User: The target is a ClpX-type ZB domain-containing protein.

Target sequence: MKTNNEEGCGLCNATWGEYHRDIEGEDMFFCCNICADIFQNMVEEVKKRTGWNTIDRVELHGNYSSGRECTAYSGSNQFKYYFRTYGDGRMMKFEER

Starting minibinder: GEVITIEVKGKEIAEIVQLLLKEFKKRGINIEDLTDDQLHILHLLAEQNGGRVIKRLRDNWVIEIELKKDDRVIVRLWKAN

Co-folded model of the target and the binder:
């Protein structure tokens, strides 16, 4: 899966770390397992709400403190949402926009 | 070669991150890899690793975060060549 975080971690764009995980059939880079878990949980929630089989790209705007405004894409379809996690990475809030 | 040392105190990770960002701004520290997200993750990693984490950032910057007693956090920054 592709994101607008093109230079680093798929969730936070940090350039350090060496963690990789298969997300939606593609090997993705993350700075650590915490970011990978958050990203994977977010993807699973989007799929649950949309019924999509695949997600091609996610655009993420925001941060841990304020939460993230996002757009997921599957083909020509879009799904806009917001999510925020607790300090330990667990999902606190997920809202469709 | 100077080591920049910052100490902040806070009970919550979000509070610590905001204090650090404020201190970076005050001192004119502008390092691309030291955003809200990266500081949150570094703090979480320090918690998992016995209270300390060291990471190499862009442009040969190095950050160390050390969690101390009494809700104190020490951040050290230096440029490795």
């Amino acid at each position: 899966m592709k994101t607008n975080n093109e230079e680093g971690c798929g969730l936070c764009n940090a350039t350090w770390g060496e963690y990789h995980r298969d997300i939606e059939g593609e090997d993705m880079f993350f700075c650590c397992n915490i970011c990978a878990d958050i990203f994977q949980n977010m993807v699973e929630e989007v799929k649950k709400r949309t019924g999509w089989n695949t997600i091609d790209r996610v655009e993420l705007h925001g941060n841990y403190s304020s939460g993230r405004e996002c757009t997921a894409y599957s083909g020509s379809n879009q799904f806009k949402y917001y999510f925020r996690t607790y300090g330990d990475g667990r999902m606190m809030k997920f809202e469709e926009r | 070669g100077e080591v920049i040392t910052i100490e902040v105190k806070g009970k919550e990770i979000a509070e610590i991150v905001q204090l650090l960002l404020k201190e970076f701004k005050k001192r004119g520290i502008n390092i691309e890899d030291l955003t809200d997200d990266q500081l949150h993750i570094l703090h979480l990693l320090a918690e998992q690793n016995g209270g300390r984490v060291i990471k190499r950032l862009r442009d040969n910057w190095v950050i160390e975060i050390e969690l101390k007693k009494d809700d104190r956090v020490i951040v050290r920054l230096w440029k490795a060549n």

The structures and binding effects here are computed estimates that only experiments could confirm.

The first step is R58->I. What happens?

Reply: Binder R58, on strand 2, forms a salt bridge with target E7 and rests against T15. The mutation is expected to leave affinity about the same. Isoleucine makes no lasting contact, which suggests those interactions add little. The starting design remains the baseline, the best so far.

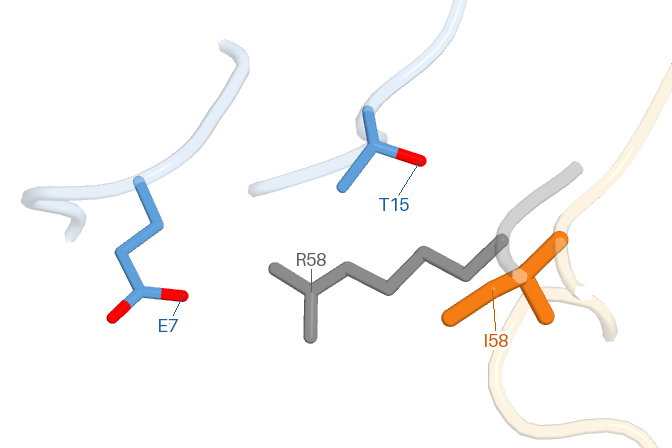
R58->I near target E7 and T15, with the old side chain gray, the new one orange and target residues blue. Each close-up shows one of several predicted models, with close polar atoms joined by dashes; a bond that most other predictions lack is treated as absent in the text.

User: What about D37->E/R56->N/L57->E?

Reply: Binder D37, on helix 2, touches target C12, N63 and Y64, hydrogen-bonds to the Y64 backbone and forms a salt bridge with R68. Binder R56 and L57, on strand 2, only graze target W16. This step is expected to hurt badly and is dropped. No reliable binding pose emerges, and the mutations' separate effects are unclear.

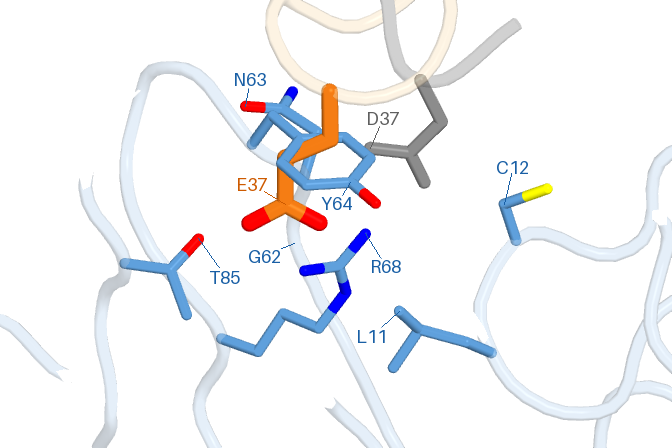
D37->E overlaid on the baseline pose, near target C12, N63, Y64 and R68.

User: How does D36->F fare?

Reply: Binder D36, on helix 2, lies against target N63 and hydrogen-bonds to the side chain and backbone of S65. Phenylalanine is expected to reduce affinity, so aspartate stays. The ring touches both residues but loses the hydrogen bonds, probably the source of the cost.

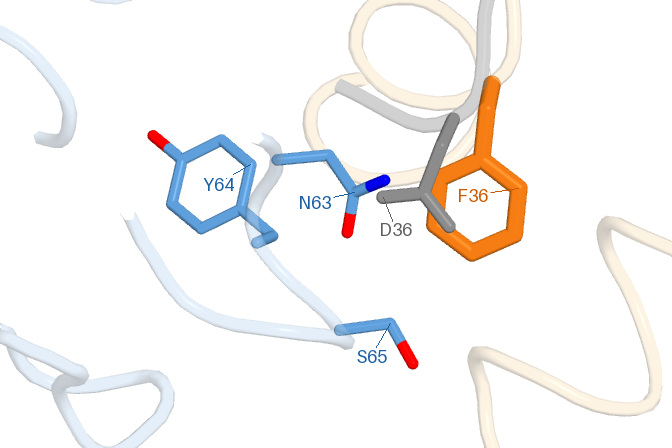
D36->F beside target N63, Y64 and S65.

User: And D37->H?

Reply: Binder D37 pairs with target R68 and bonds to the Y64 backbone. Histidine is expected to reduce affinity sharply, and the baseline stands. The binder can no longer be placed with confidence, suggesting that the small, negative aspartate anchors it.

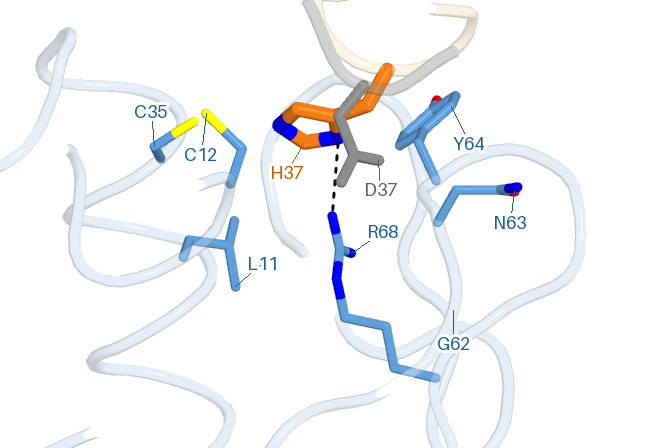
D37->H among target C12, N63, Y64 and R68.

User: What does G10->S/I16->V/N30->Y do?

Reply: Binder G10 and N30 lie in loops and I16 in helix 1, none in steady contact with the target. Predicted affinity hardly moves, so the mutations are not kept. The new residues also stay off the interface.

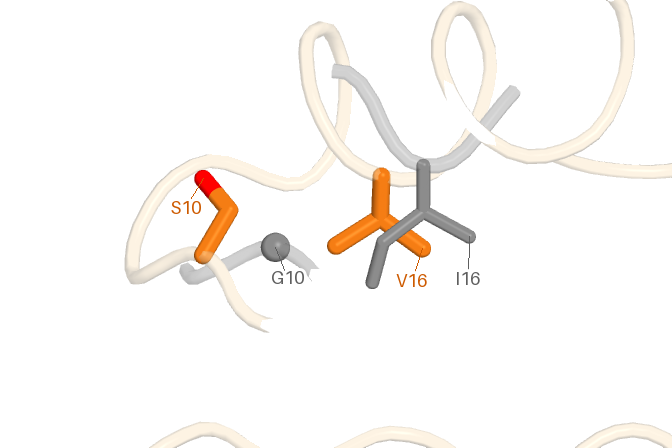
G10->S/I16->V, with no target residue close enough to draw.

User: What about D36->E/I41->P/K55->Q?

Reply: Binder D36 contacts target N63 and S65. Binder I41, on helix 2, touches target W16, C32, I34, C35 and Y64, while binder K55, on strand 2, meets W16. The combination is expected to enhance affinity and becomes the baseline.

E36 touches target N63 and S65, keeping the bond to the S65 backbone. P41 retains target I34, C35 and Y64, and Q55 retains W16. Elsewhere, binder D33 gains contact with target A14 and a bond to the T15 backbone, and binder I13 reaches target G87. Binder D37 and L45 stop packing against target Y64 and C32, respectively. Proline often distorts helices and may reseat this one, but no single mutation can be credited.

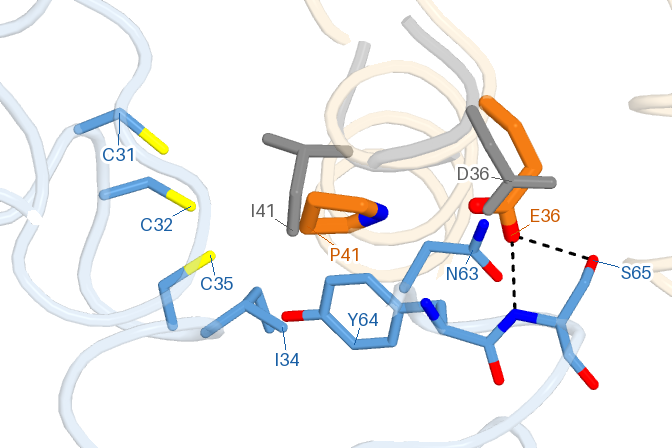
I41->P/D36->E with target I34, C35, N63, Y64 and S65.

User: How does E36->M/D37->E/R58->S compare?

Reply: Binder E36 bonds to target S65, binder D37 pairs with target R68, and binder R58 now leans on target W16. A large loss of affinity is expected, so the step is discarded. The prediction finds no dependable pose. Both steps containing D37->E end this way, hinting that length matters as well as charge, though neither isolates it.

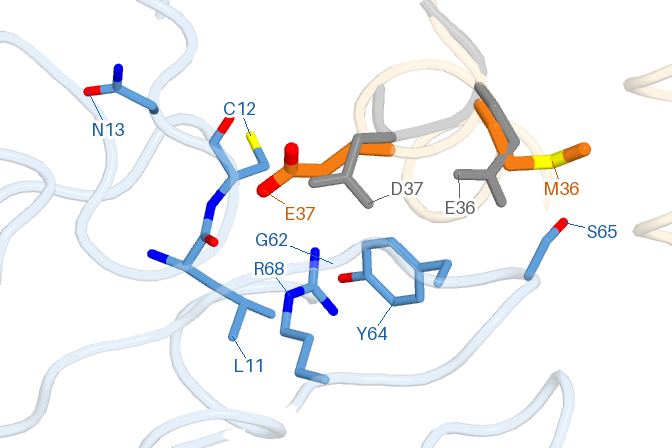
D37->E/E36->M overlaid on the baseline pose, near target C12, Y64, S65 and R68.

User: What happens with D33->I?

Reply: Binder D33, in a loop, touches target A14, hydrogen-bonds to the T15 side chain and backbone, and bonds to W16 through its own backbone. The mutation is expected to hurt and is not kept. Isoleucine merely rests against W16, and the missing hydrogen bonds likely explain the decline.

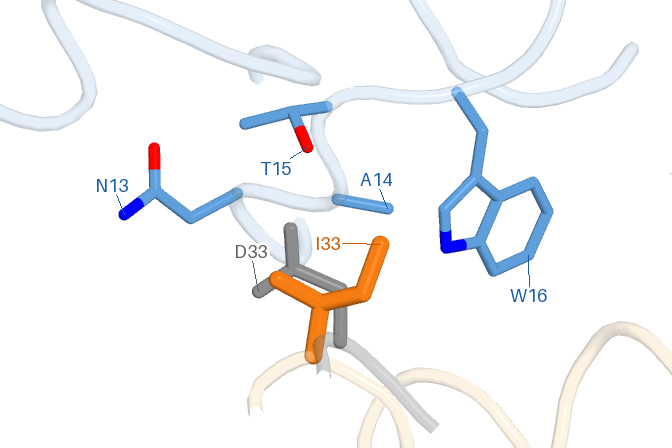
D33->I beside target A14, T15 and W16.

User: And H40->Y?

Reply: Binder H40, on helix 2, sits against target Y64. Tyrosine is expected to help, and it joins the baseline. It has the same partner, while binder I13 and L44 lose touch with target G87 and D88, respectively. The contacts alone don't explain the gain, though the larger ring may cover Y64 better.

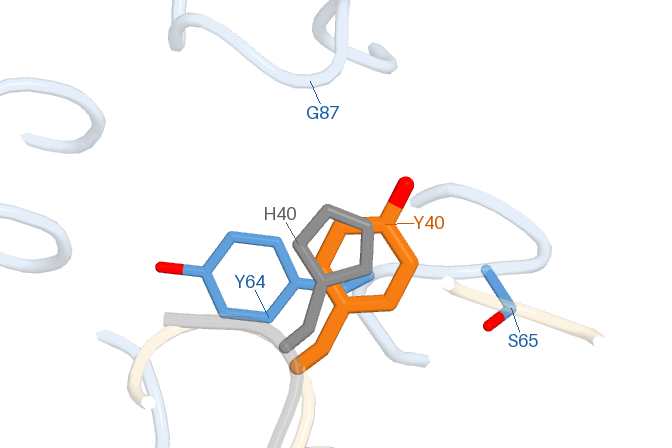
H40->Y near target Y64, S65 and G87.

User: What does R58->K change?

Reply: In this baseline, binder R58 hydrogen-bonds to target T15. No real change in affinity is expected, and arginine stays. Lysine makes the same bond, and the earlier isoleucine result also points to a tolerant position.

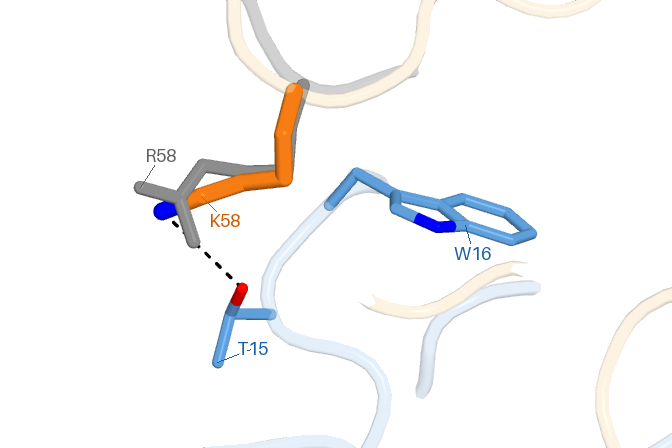
R58->K beside target T15 and W16.

User: How about E36->L/L42->M/L57->V?

Reply: Binder E36 touches target N63 and hydrogen-bonds to S65. Binder L42, on helix 2, and L57 both lie against target W16. Together the mutations are expected to reduce affinity greatly, so none is kept. M42 and V57 still meet W16, while L36 touches N63 and S65 without hydrogen bonds. That echoes D36->F, although a poorer fit around W16 could contribute.

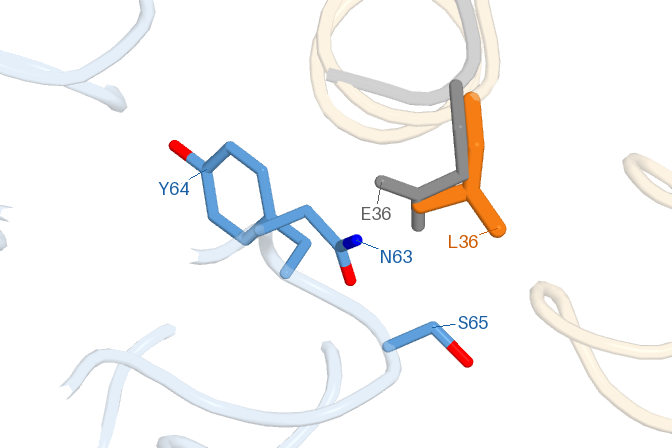
E36->L near target N63, Y64 and S65.

User: What is the effect of Y40->S?

Reply: Binder Y40 rests on target Y64. Serine is expected to hurt, so tyrosine remains. S40 still reaches Y64, and binder I13 regains target G87, but such a small side chain probably buries less of the target's ring.

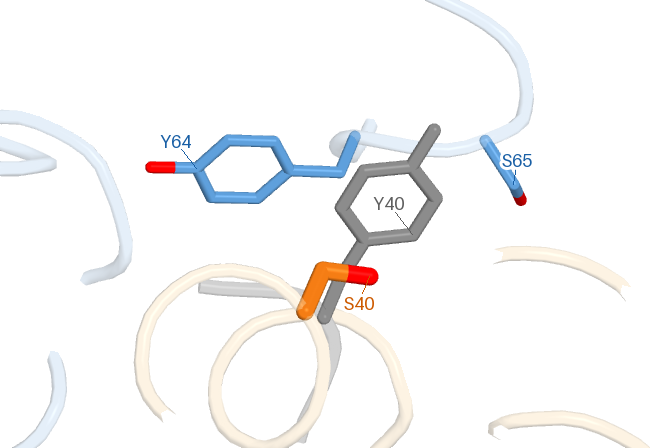
Y40->S beside target Y64 and S65.

User: And L57->E by itself?

Reply: Binder L57 makes a nonpolar contact with target W16. The mutation is expected to hurt severely and is set aside. Glutamate touches W16 and even hydrogen-bonds to it, but binder D33 loses its backbone bond to W16, and binder Q38 stops packing against target C12. The new bond probably cannot repay the cost of partly burying a charge.

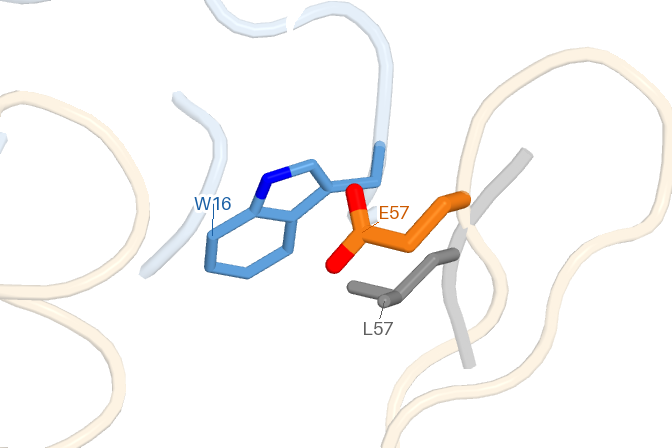
L57->E next to target W16.

User: What about E36->K?

Reply: Binder E36 touches target N63 and bonds to the S65 side chain and backbone. Reversing its charge is expected to reduce affinity steeply, so glutamate stays. Lysine keeps only the N63 contact, and binder D33 and Q38 lose some of their interactions too. Its side chain cannot accept hydrogen bonds, which this site appears to favor.

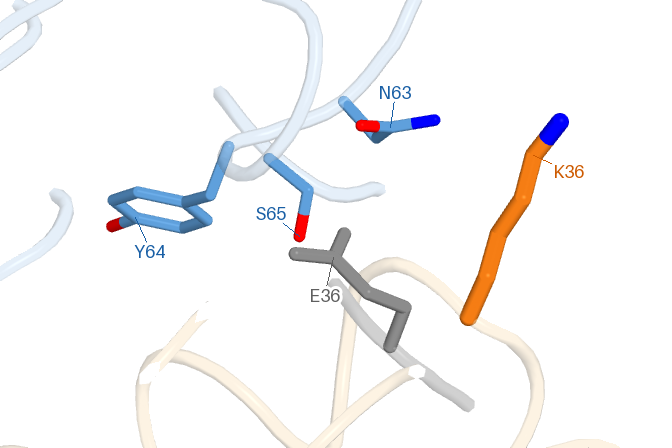
E36->K with target N63, Y64 and S65.

User: How does L44->Y fare?

Reply: Binder L44, on helix 2, touches target I34 and G87. Tyrosine is expected to enhance affinity and is carried into the baseline. It keeps both contacts and adds target Y64, plausibly extending the aromatic packing beside binder Y40. Y40 also reaches target S65, while binder E36 trades its bond to the S65 backbone for one to target N63.

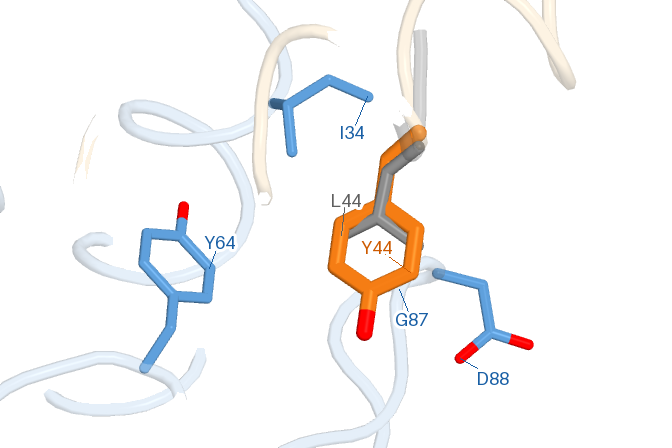
L44->Y among target I34, Y64, G87 and D88.

User: What happens with E36->N/D37->K/Y40->S?

Reply: Binder E36 bonds to target N63 and S65, binder D37 pairs with target R68, and binder Y40 touches target Y64 and S65. The step is expected to hurt greatly, leaving the baseline unchanged. No trustworthy pose is predicted. A lysine facing positive R68 is a likely cause, though Y40->S is also unfavorable alone.

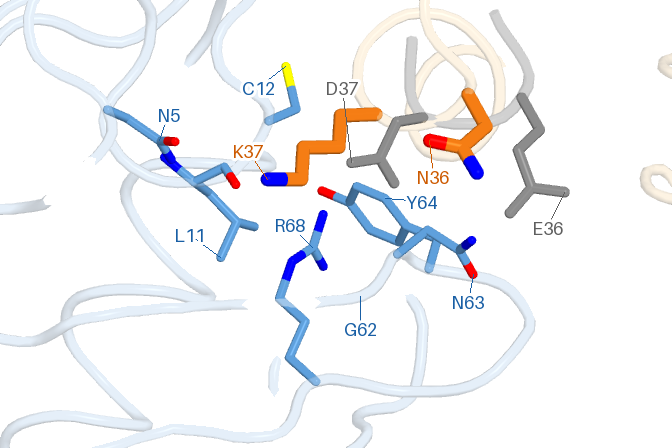
E36->N/D37->K overlaid on the baseline pose, near target C12, N63, Y64 and R68.

User: And D33->V?

Reply: Binder D33 touches target A14 and hydrogen-bonds to T15 and W16. Valine is expected to reduce affinity sharply and is rejected. Only its backbone bond to W16 survives, and binder E36 and R58 lose their bonds to target N63 and T15, respectively. As with isoleucine, a nonpolar side chain cannot hydrogen-bond to T15, which probably drives the loss.

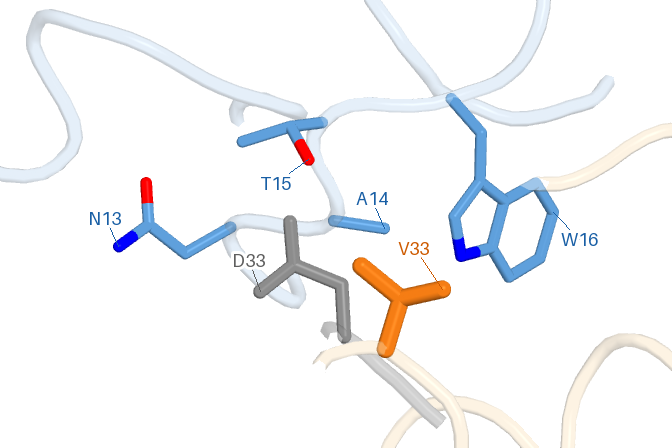
D33->V beside target A14, T15 and W16.

User: Which design is best overall, and what does this target want from a binder?

Reply: The best carries D36->E/H40->Y/I41->P/L44->Y/K55->Q and is predicted to bind far better than the start, in a confidently modelled pose.

Final sequence: GEVITIEVKGKEIAEIVQLLLKEFKKRGINIEDLTEDQLYPLHYLAEQNGGRVIQRLRDNWVIEIELKKDDRVIVRLWKAN

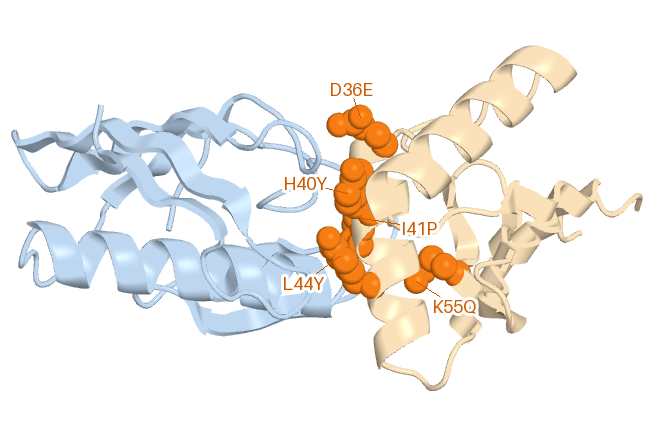
The final complex, with the target pale blue, the binder pale orange and side chains that differ from the start as orange spheres.

The predictions favor an interface built on binder helix 2 and the loop before it, with acidic side chains at three positions. Aspartate at 37 pairs with target R68 and bonds to the Y64 backbone, and every variant replacing it loses a reliable pose. Aspartate at 33 bonds to target T15, and glutamate at 36 to target N63 and S65.

Nearby, they favor tyrosines at binder 40 and 44 against target Y64. The best design also keeps binder Q38 bonded to the target C12 backbone and leucines at 42 and 57 against target W16. Binder P41 and Q55 fit, though their individual value is unknown, and position 58 is tolerant.

The predictions argue against replacing binder D37, placing nonpolar residues at 33 or 36, putting a positive charge at 36, shrinking 40 to serine, or introducing an acid at 57 beside target W16.